The binder covers a surface where helices, strands and loops meet on a cyclic nucleotide-binding domain (cNMP-BD) protein from Pirellulaceae. Both nonpolar and charged side chains line this surface. The binder is a 72-residue minibinder with three helices. All structures and binding outcomes here are computed predictions, not measurements.

Target sequence: MSHDQLDKEGSLFSVEPLAELASLQTYPAQQLLFREGEVHARIYWIKEGRVRLEMSGTRAGAKAMLTAGPGDLLGWSALLGDQRMTATAVATLETTLISFDAVALLQLCEQNHDIGYKVMHTIARSLSKRLVATRLQLLDLFHQPQGTTA

Starting design: NRPEAKLEVIAFFLFNFVSDSGDTELIEELIDELEDLLKEADDDDDDPKVREMVKDFIDKLKKKIREKRKKQ

Modelled complex:
Amino acid sequence: MSHDQLDKEGSLFSVEPLAELASLQTYPAQQLLFREGEVHARIYWIKEGRVRLEMSGTRAGAKAMLTAGPGDLLGWSALLGDQRMTATAVATLETTLISFDAVALLQLCEQNHDIGYKVMHTIARSLSKRLVATRLQLLDLFHQPQGTTA
Amino acid sequence: NRPEAKLEVIAFFLFNFVSDSGDTELIEELIDELEDLLKEADDDDDDPKVREMVKDFIDKLKKKIREKRKKQ
Repeated sequence: MSHDQLDKEGSLFSVEPLAELASLQTYPAQQLLFREGEVHARIYWIKEGRVRLEMSGTRAGAKAMLTAGPGDLLGWSALLGDQRMTATAVATLETTLISFDAVALLQLCEQNHDIGYKVMHTIARSLSKRLVATRLQLLDLFHQPQGTTA
Repeated sequence: NRPEAKLEVIAFFLFNFVSDSGDTELIEELIDELEDLLKEADDDDDDPKVREMVKDFIDKLKKKIREKRKKQ
């Protein structure tokens, strides 16, 4: 039987390199964080506060809006492809972000796969939530009033 | 940056990763270790802000256990 089932050491050590790489940044309410389409090389987790995400592309003049709070990820496009933001992000309360340079975070993930798995799992959860929310917004735009936004 | 900032980041990721585990016994073990750490610190040298941050983190973990037990 492996000792891994009782080994608490691995969990604690797996987060310290994230803390060494991270910056904390606090923004006032109503602060624009980044714009849709902008090339942005930083990725953020919300430690405290609230962010509104606004996405164009549902209809001319219409925007999809989502609220993000503590634990949620912002700017994950910085890790993917061309680093273009897919939403405009605005702090709606005083908001503290845990900020990473995307290249440095990817290098950490490549050097430490335990961290890499945990970070990528977090990104996958965030994308899954975004996908579900986007699908519900599309259904709401095209359905009759008797339909729910489920 | 500051030691408080590093602790905030550590606590944030520990909470998120432990919350994903779904195993309330692991959360309880982490709480016990943090409470033991506070007892050692009571002997003297600790920054009051760091103590408060650790206490707040413990309270957050305890709330998480209560939430999971109500769903079960």

Each candidate is made from the working design, the best so far, and compared with it. Mutations always refer to the binder. The starting design serves as the first working design, and it has no reliable modelled position on the target.

## Candidate 1

V9M + I10D + F12E decreases predicted affinity. Neither version docks with confidence, so contacts cannot explain the result. Two of the mutations put acids in place of hydrophobic side chains on helix 1, which may remove useful nonpolar surface. The starting design is kept.

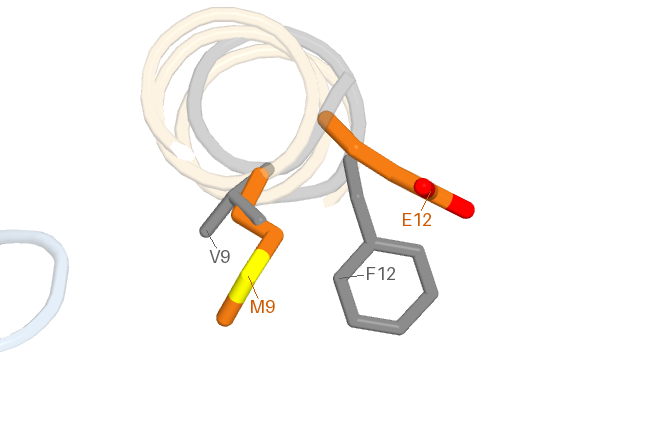
V9M and F12E, with the old binder laid onto the new pose and no target residue near enough to draw; close-ups show old side chains in gray, new ones in orange and target residues in blue. Each close-up shows one of several predicted models, with close polar atoms joined by dashes; only those that persist from model to model count as bonds in the text.

## Candidate 2

I10M + F17H gives a predicted loss and is discarded. Methionine is more flexible than isoleucine, and histidine is more polar than phenylalanine, but the placement remains too uncertain to tie either change to the outcome.

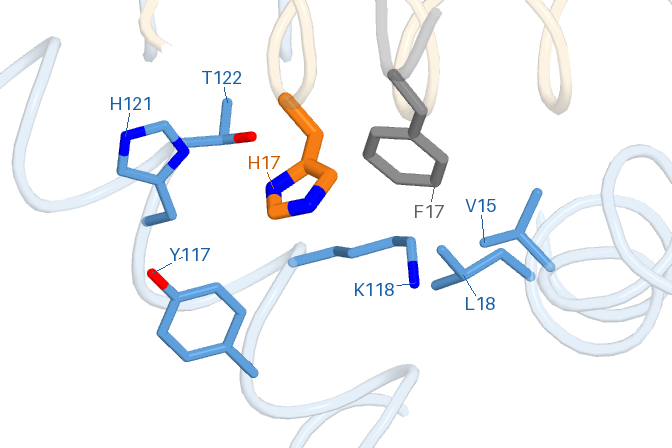
F17H with target residues including Val15, Leu18 and Lys118.

## Candidate 3

With I10F + F17Y, the modelled interface deteriorates. Adding a ring at binder position 10 and a hydroxyl at position 17 does not settle the binder on the target, and the pair is dropped.

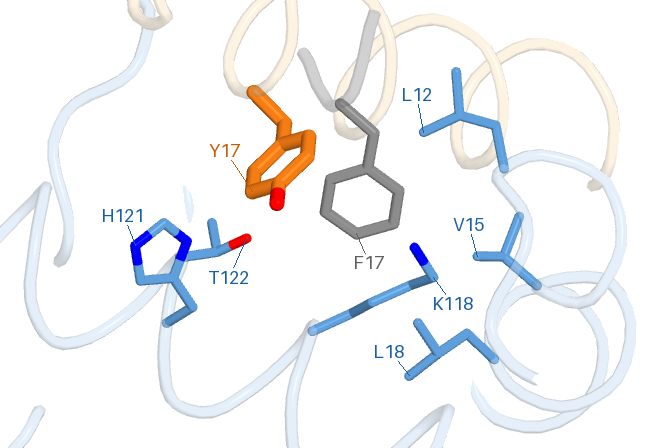
F17Y with target residues including Leu18, Lys118 and His121.

## Candidate 4

V9A + L14M is predicted to weaken binding. Both helix 1 positions stay nonpolar, although position 9 shrinks to a methyl group. There are still no dependable contacts to interpret, and the starting design stands.

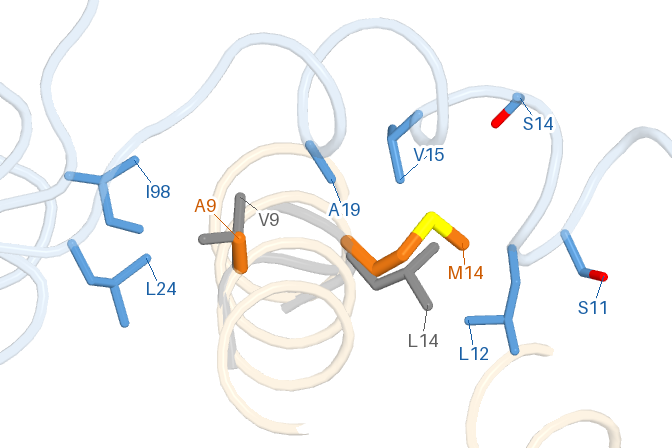
V9A and L14M with target residues including Val15, Ala19, Leu24 and Ile98.

## Candidate 5

Predicted affinity decreases with F12L + F17Y, and neither mutation is kept. One helix 1 ring is removed and another becomes more polar, but the unresolved pose leaves the cause open.

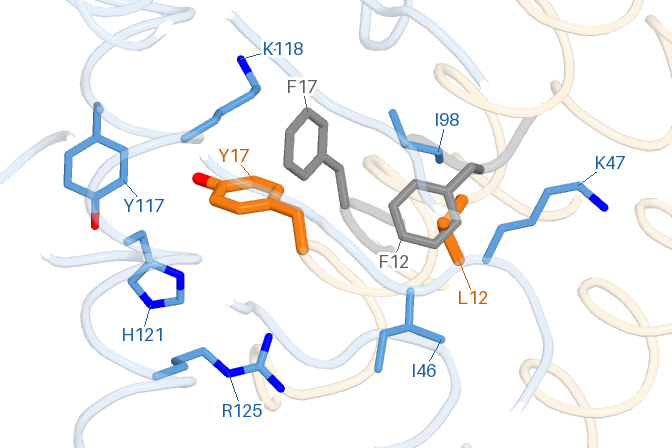
F12L and F17Y with target residues including Lys47, Ile98 and Lys118.

## Candidate 6

V9I is predicted to strengthen binding. The binder now takes a defined position, with its Ile9 against target Ala19, Ala22, Leu24 and Ile98. Isoleucine keeps the branching of valine and adds one carbon, which probably lets it fill this nonpolar patch more fully. As the only mutation, V9I accounts for the gain, and it enters the working design.

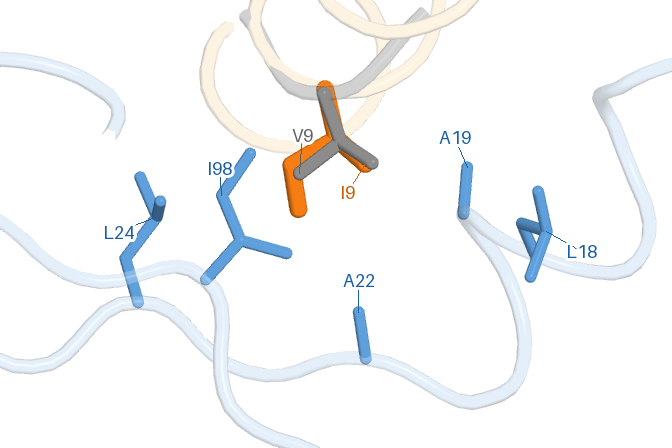
V9I with target Leu18, Ala19, Ala22, Leu24 and Ile98.

## Candidate 7

A5E + L14K produces a predicted loss and is rejected. In the working design, binder Ala5 grazes target Leu24, while binder Leu14 rests on target Leu12 and Val15. With both mutations the pose becomes uncertain. A lysine charge against those two nonpolar side chains is a plausible cause, although it is not tested alone.

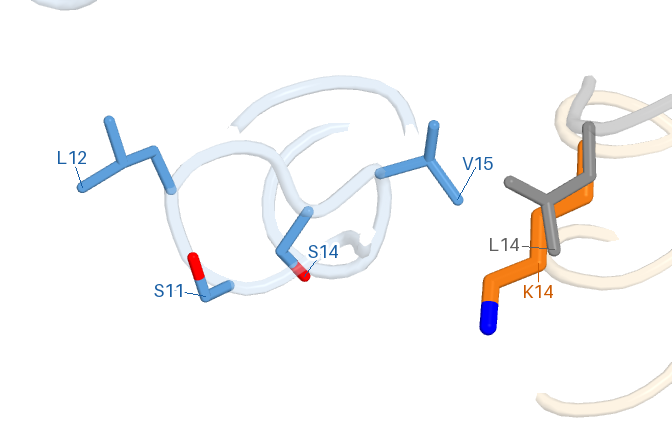
L14K with target Ser11, Leu12, Ser14 and Val15.

## Candidate 8

The modelled interface deteriorates with E8V. Binder Glu8 lies along target Lys47 and forms a salt bridge with it, whereas the valine variant has no reliable pose. Valine may be too short to lie along the lysine, and its branching near the backbone suits a helix poorly. Glu8 stays.

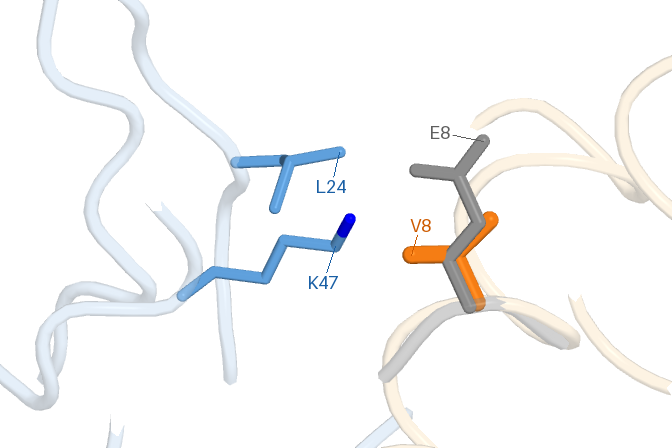
E8V with target Leu24 and Lys47.

## Candidate 9

I9V + L14F decreases predicted affinity and is not adopted. The mutations replace binder Ile9, which contacts target Ala19, Ala22, Leu24 and Ile98, and binder Leu14, which contacts target Leu12 and Val15. The defined pose disappears. Undoing V9I could be enough to explain this, so little can be concluded about Phe14.

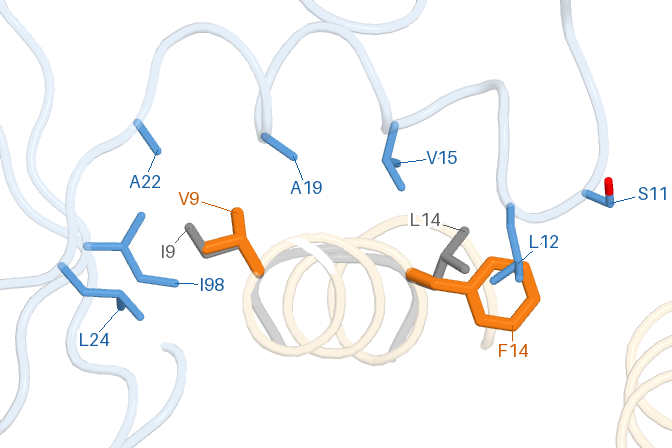
I9V and L14F with target residues including Leu12, Val15, Ala19 and Ile98.

## Candidate 10

L26I + E40N yields a predicted gain, and both mutations are carried forward. Neither helix 2 position had a stable contact with the target. Binder Ile26 now brushes target Leu12, and binder Asn40 remains out of contact. The pose also moves: binder Phe17 leaves target Val15 and gains a backbone hydrogen bond to target Lys118. The benefit may come indirectly from this reseating.

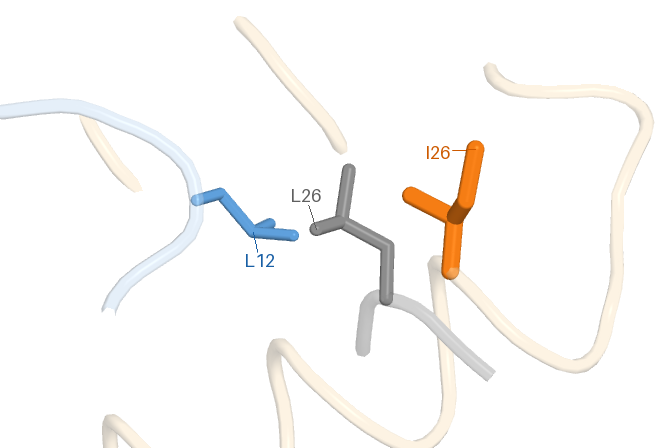
L26I with target Leu12.

## Candidate 11

Predicted affinity increases with A5E + M53D, which becomes the working design. Binder Glu5 lies against target Leu24, which alanine only grazed. On helix 3, Asp53 turns a marginal methionine contact into a salt bridge with target Lys47. Binder Lys49 now pairs with target Glu48, though it also approaches the like charge of Lys47, and binder Asn1 hydrogen-bonds to the backbone of target Ala19.

Charge pairing and the longer side chain at position 5 may both contribute. Since Glu5 is tolerated here, L14K looks the likelier cause of the loss in candidate 7.

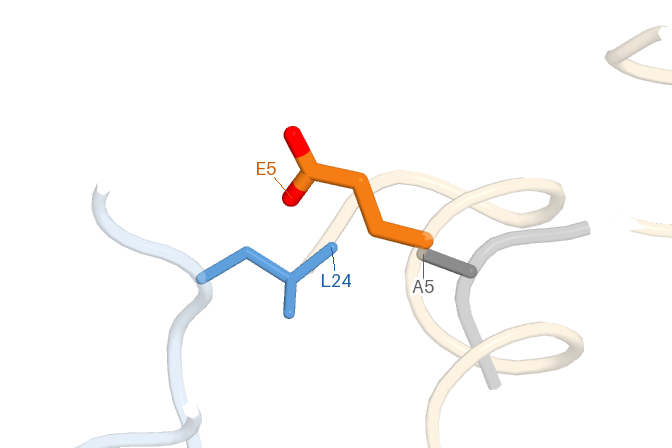
A5E with target Leu24.

## Candidate 12

The modelled interface improves with P3Y + E8L + L30N, and all three are retained. Binder Leu8 still lies along target Lys47 but gives up the salt bridge and the contact with target Leu24. A charge at position 8 is therefore dispensable, at least with binder Asp53 present, and leucine offers more reach than valine. Binder position 3 has no lasting target contact before or after.

The binder shifts, so that its position 30 moves from target Leu12 to target Phe13, and its Ile10 moves from target Val15 to the same ring. Binder Arg2 takes over from Asn1 in hydrogen bonding to the backbone of target Ala19 and Ala22. No single mutation can be credited.

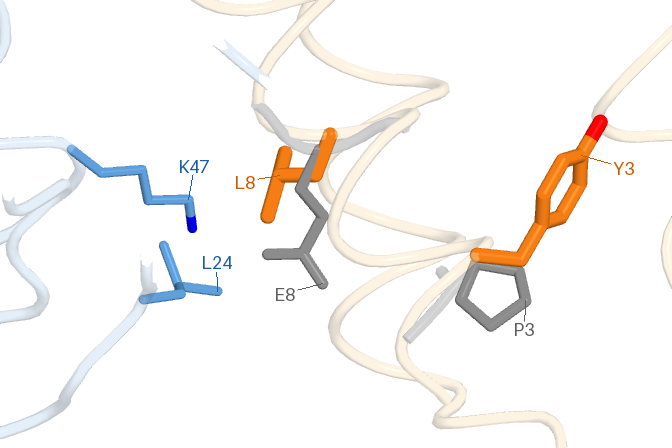
E8L and P3Y with target Leu24 and Lys47.

## Candidate 13

F17E is predicted to weaken binding. Binder Phe17 contacts target Val15, Leu18, Trp45 and Lys118, while glutamate makes only a salt bridge with Lys118. Binder Arg2 also gains a hydrogen bond to the backbone of target Glu20. These polar interactions apparently cannot replace a ring seated among hydrophobic side chains, and Phe17 is kept.

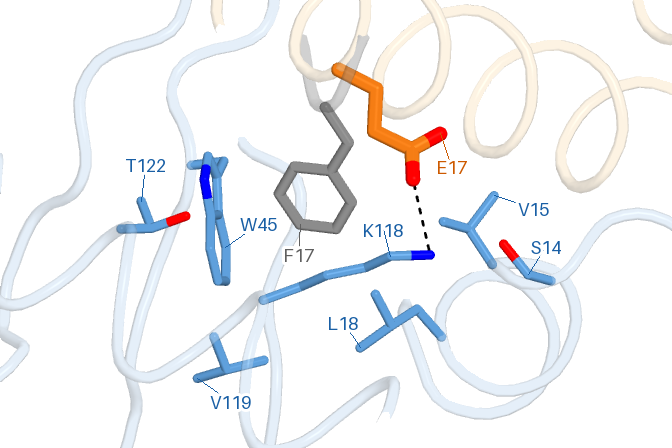
F17E with target residues including Val15, Leu18, Trp45 and Lys118.

## Candidate 14

T24I + K68R increases predicted affinity and joins the working design. Binder positions 24 and 68, on helices 2 and 3, make no persistent contact with the target in either version, so the contacts do not explain the gain.

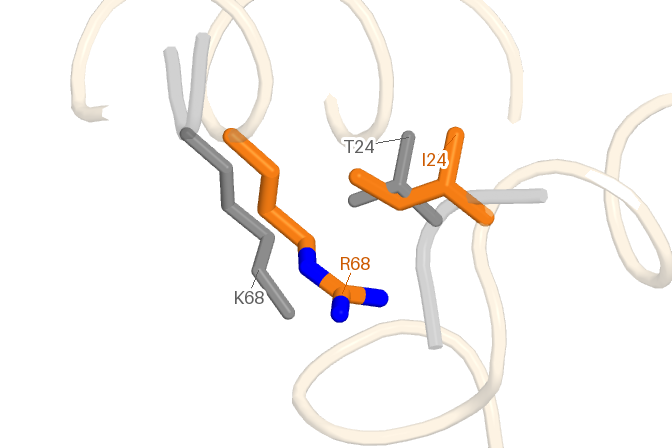
T24I and K68R, with no target residue near enough to draw.

## Candidate 15

F57L leaves predicted affinity essentially unchanged. Binder Phe57 only skims target Lys47, and leucine loses that contact, which suggests it contributes little. The working design keeps Phe57.

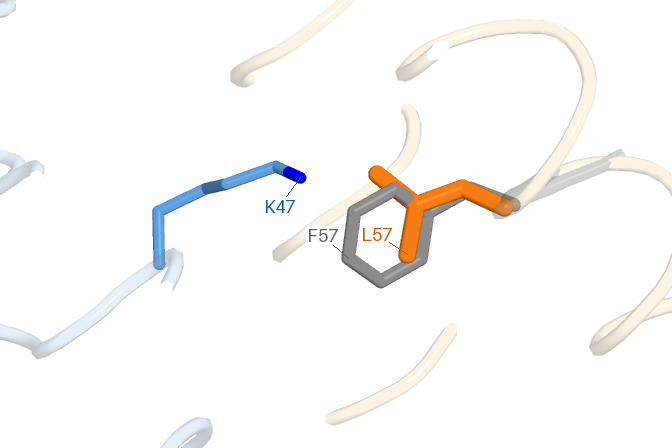
F57L with target Lys47.

## Candidate 16

K6F + F13L brings a large predicted loss and is discarded. Binder Lys6 forms a salt bridge with target Glu20, while Phe6 sets an uncharged ring against target Glu16, Ala19 and Glu20. Binder Phe13 reaches target Val15, Leu18, Trp45, Ile98 and Phe100. Leucine keeps the first three and adds Ala19, but no longer reaches Ile98 or Phe100.

The pose moves, and binder Phe17 loses its backbone hydrogen bond to target Lys118. An underfilled pocket and the missing charge pair are both plausible causes, and this candidate cannot separate them.

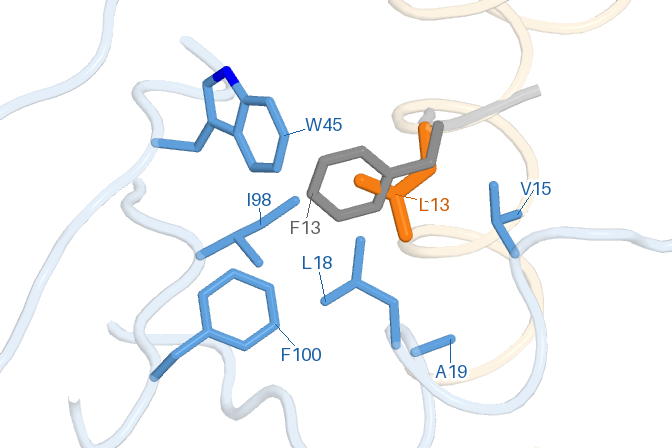
F13L with target Val15, Leu18, Ala19, Trp45, Ile98 and Phe100.

## Candidate 17

With Y3R + N30F, predicted affinity decreases, so the working design is unchanged. Binder position 3 stays out of contact, and binder Phe30 meets target Phe13 as asparagine did. The contacts give no clear reason for the loss, but pairing two aromatic rings brings no net benefit in this combination.

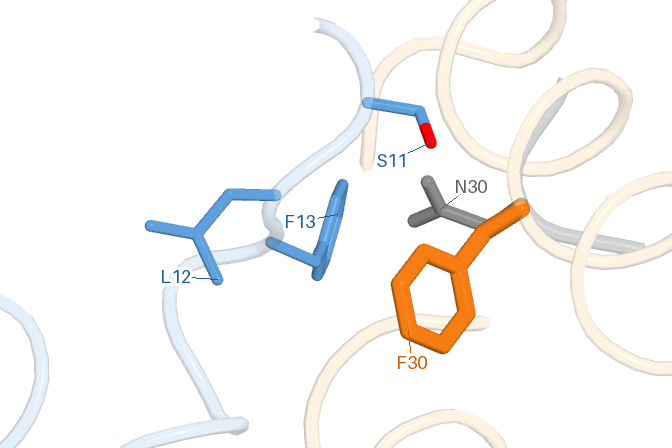
N30F with target Ser11, Leu12 and Phe13.

## Candidate 18

The modelled interface deteriorates sharply with Y3R + F17D + D36E, and none is kept. Binder positions 3 and 36 remain without stable target contacts. Binder Asp17 forms a salt bridge with target Lys118, but the ring's packing on target Leu18, Trp45, Lys118 and Val119 is gone, as is the backbone hydrogen bond.

In the shifted pose, binder Lys6, Ile9 and Ile10 pick up target Ala19, Ser23 and Val15, respectively, while binder Leu14, Asn30 and Glu33 all leave target Phe13. The result for F17E suggests that losing the ring explains at least part of the decline.

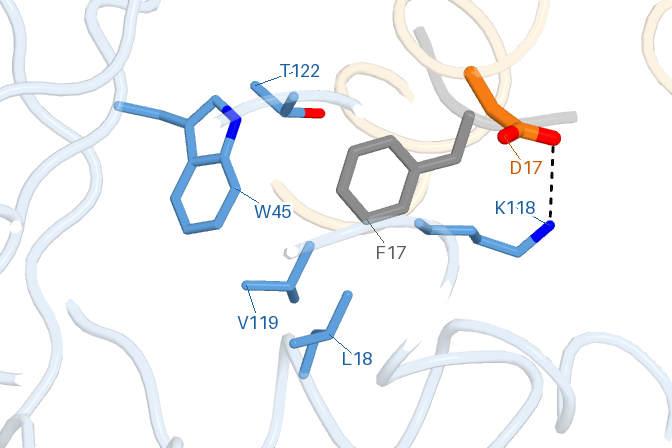
F17D with target Leu18, Trp45, Lys118, Val119 and Thr122.

## Candidate 19

F13Q + N30R is predicted to weaken binding greatly and is rejected. The binder no longer docks reliably once its Phe13 and Asn30 are replaced. Polar glutamine is probably a poor match for the pocket of target Val15, Leu18, Trp45, Ile98 and Phe100, although a long, charged arginine beside target Phe13 may also contribute.

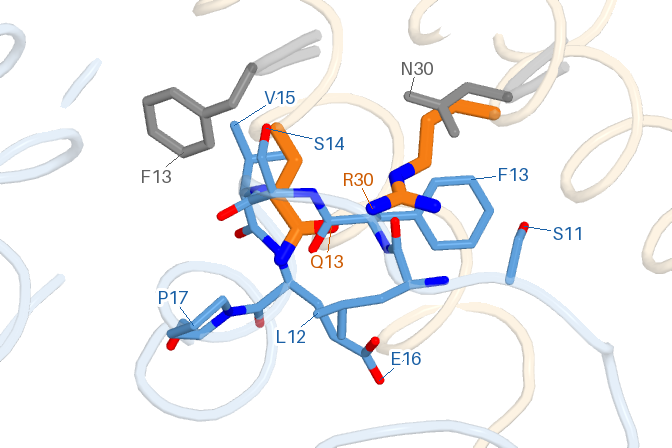
F13Q and N30R, with the variant laid onto the earlier design's pose, and target residues including Leu12, Phe13 and Val15.

## The resulting design

Candidate 14 is the best design overall, with a confidently modelled interface and a large predicted gain over the start. It carries P3Y + A5E + E8L + V9I + T24I + L26I + L30N + E40N + M53D + K68R.

Final sequence: NRYEEKLLIIAFFLFNFVSDSGDIEIIEENIDELEDLLKNADDDDDDPKVREDVKDFIDKLKKKIRERRKKQ

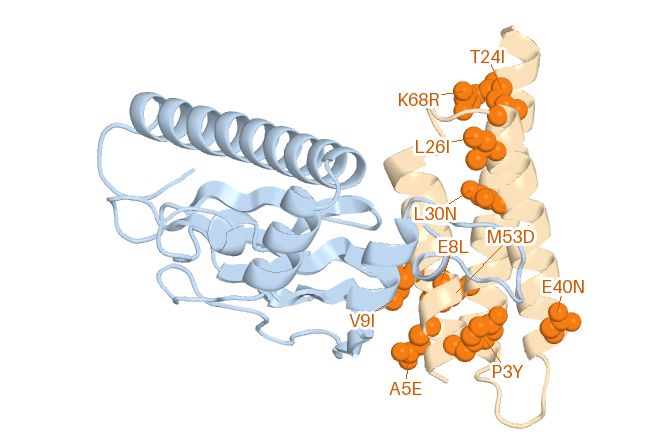
The whole final complex, with the target in pale blue, the binder in pale orange and side chains that differ from the start as orange spheres.

## What the predictions favor

The predictions favor a hydrophobic face on binder helix 1. Position 9 prefers isoleucine to valine against target Ala19, Ala22 and Ile98. Phenylalanine suits position 13, in the pocket that extends to target Ile98 and Phe100, and position 17, against target Leu18, Trp45, Lys118 and Val119. Binder Phe12 covers target Trp45, Ile46, Lys47, Gly71 and Ile98. Binder Ile10 and Leu14 join Asn30, Glu33, Leu34 and Leu37 of helix 2 around target Phe13.

Around this core, the favored design pairs binder Lys6 with target Glu20, binder Asp53 with target Lys47, and binder Lys49 with target Glu48. Binder Arg2 hydrogen-bonds to the target backbone, and the longer side chains of binder Glu5 and Leu8 rest on target Leu24 and Lys47, respectively.

Single mutations argue against valine at binder position 8 and against trading the ring at position 17 for a salt bridge. Combined mutations suggest, less directly, avoiding smaller or polar side chains at position 13, lysine at position 14, and loss of the positive charge at position 6.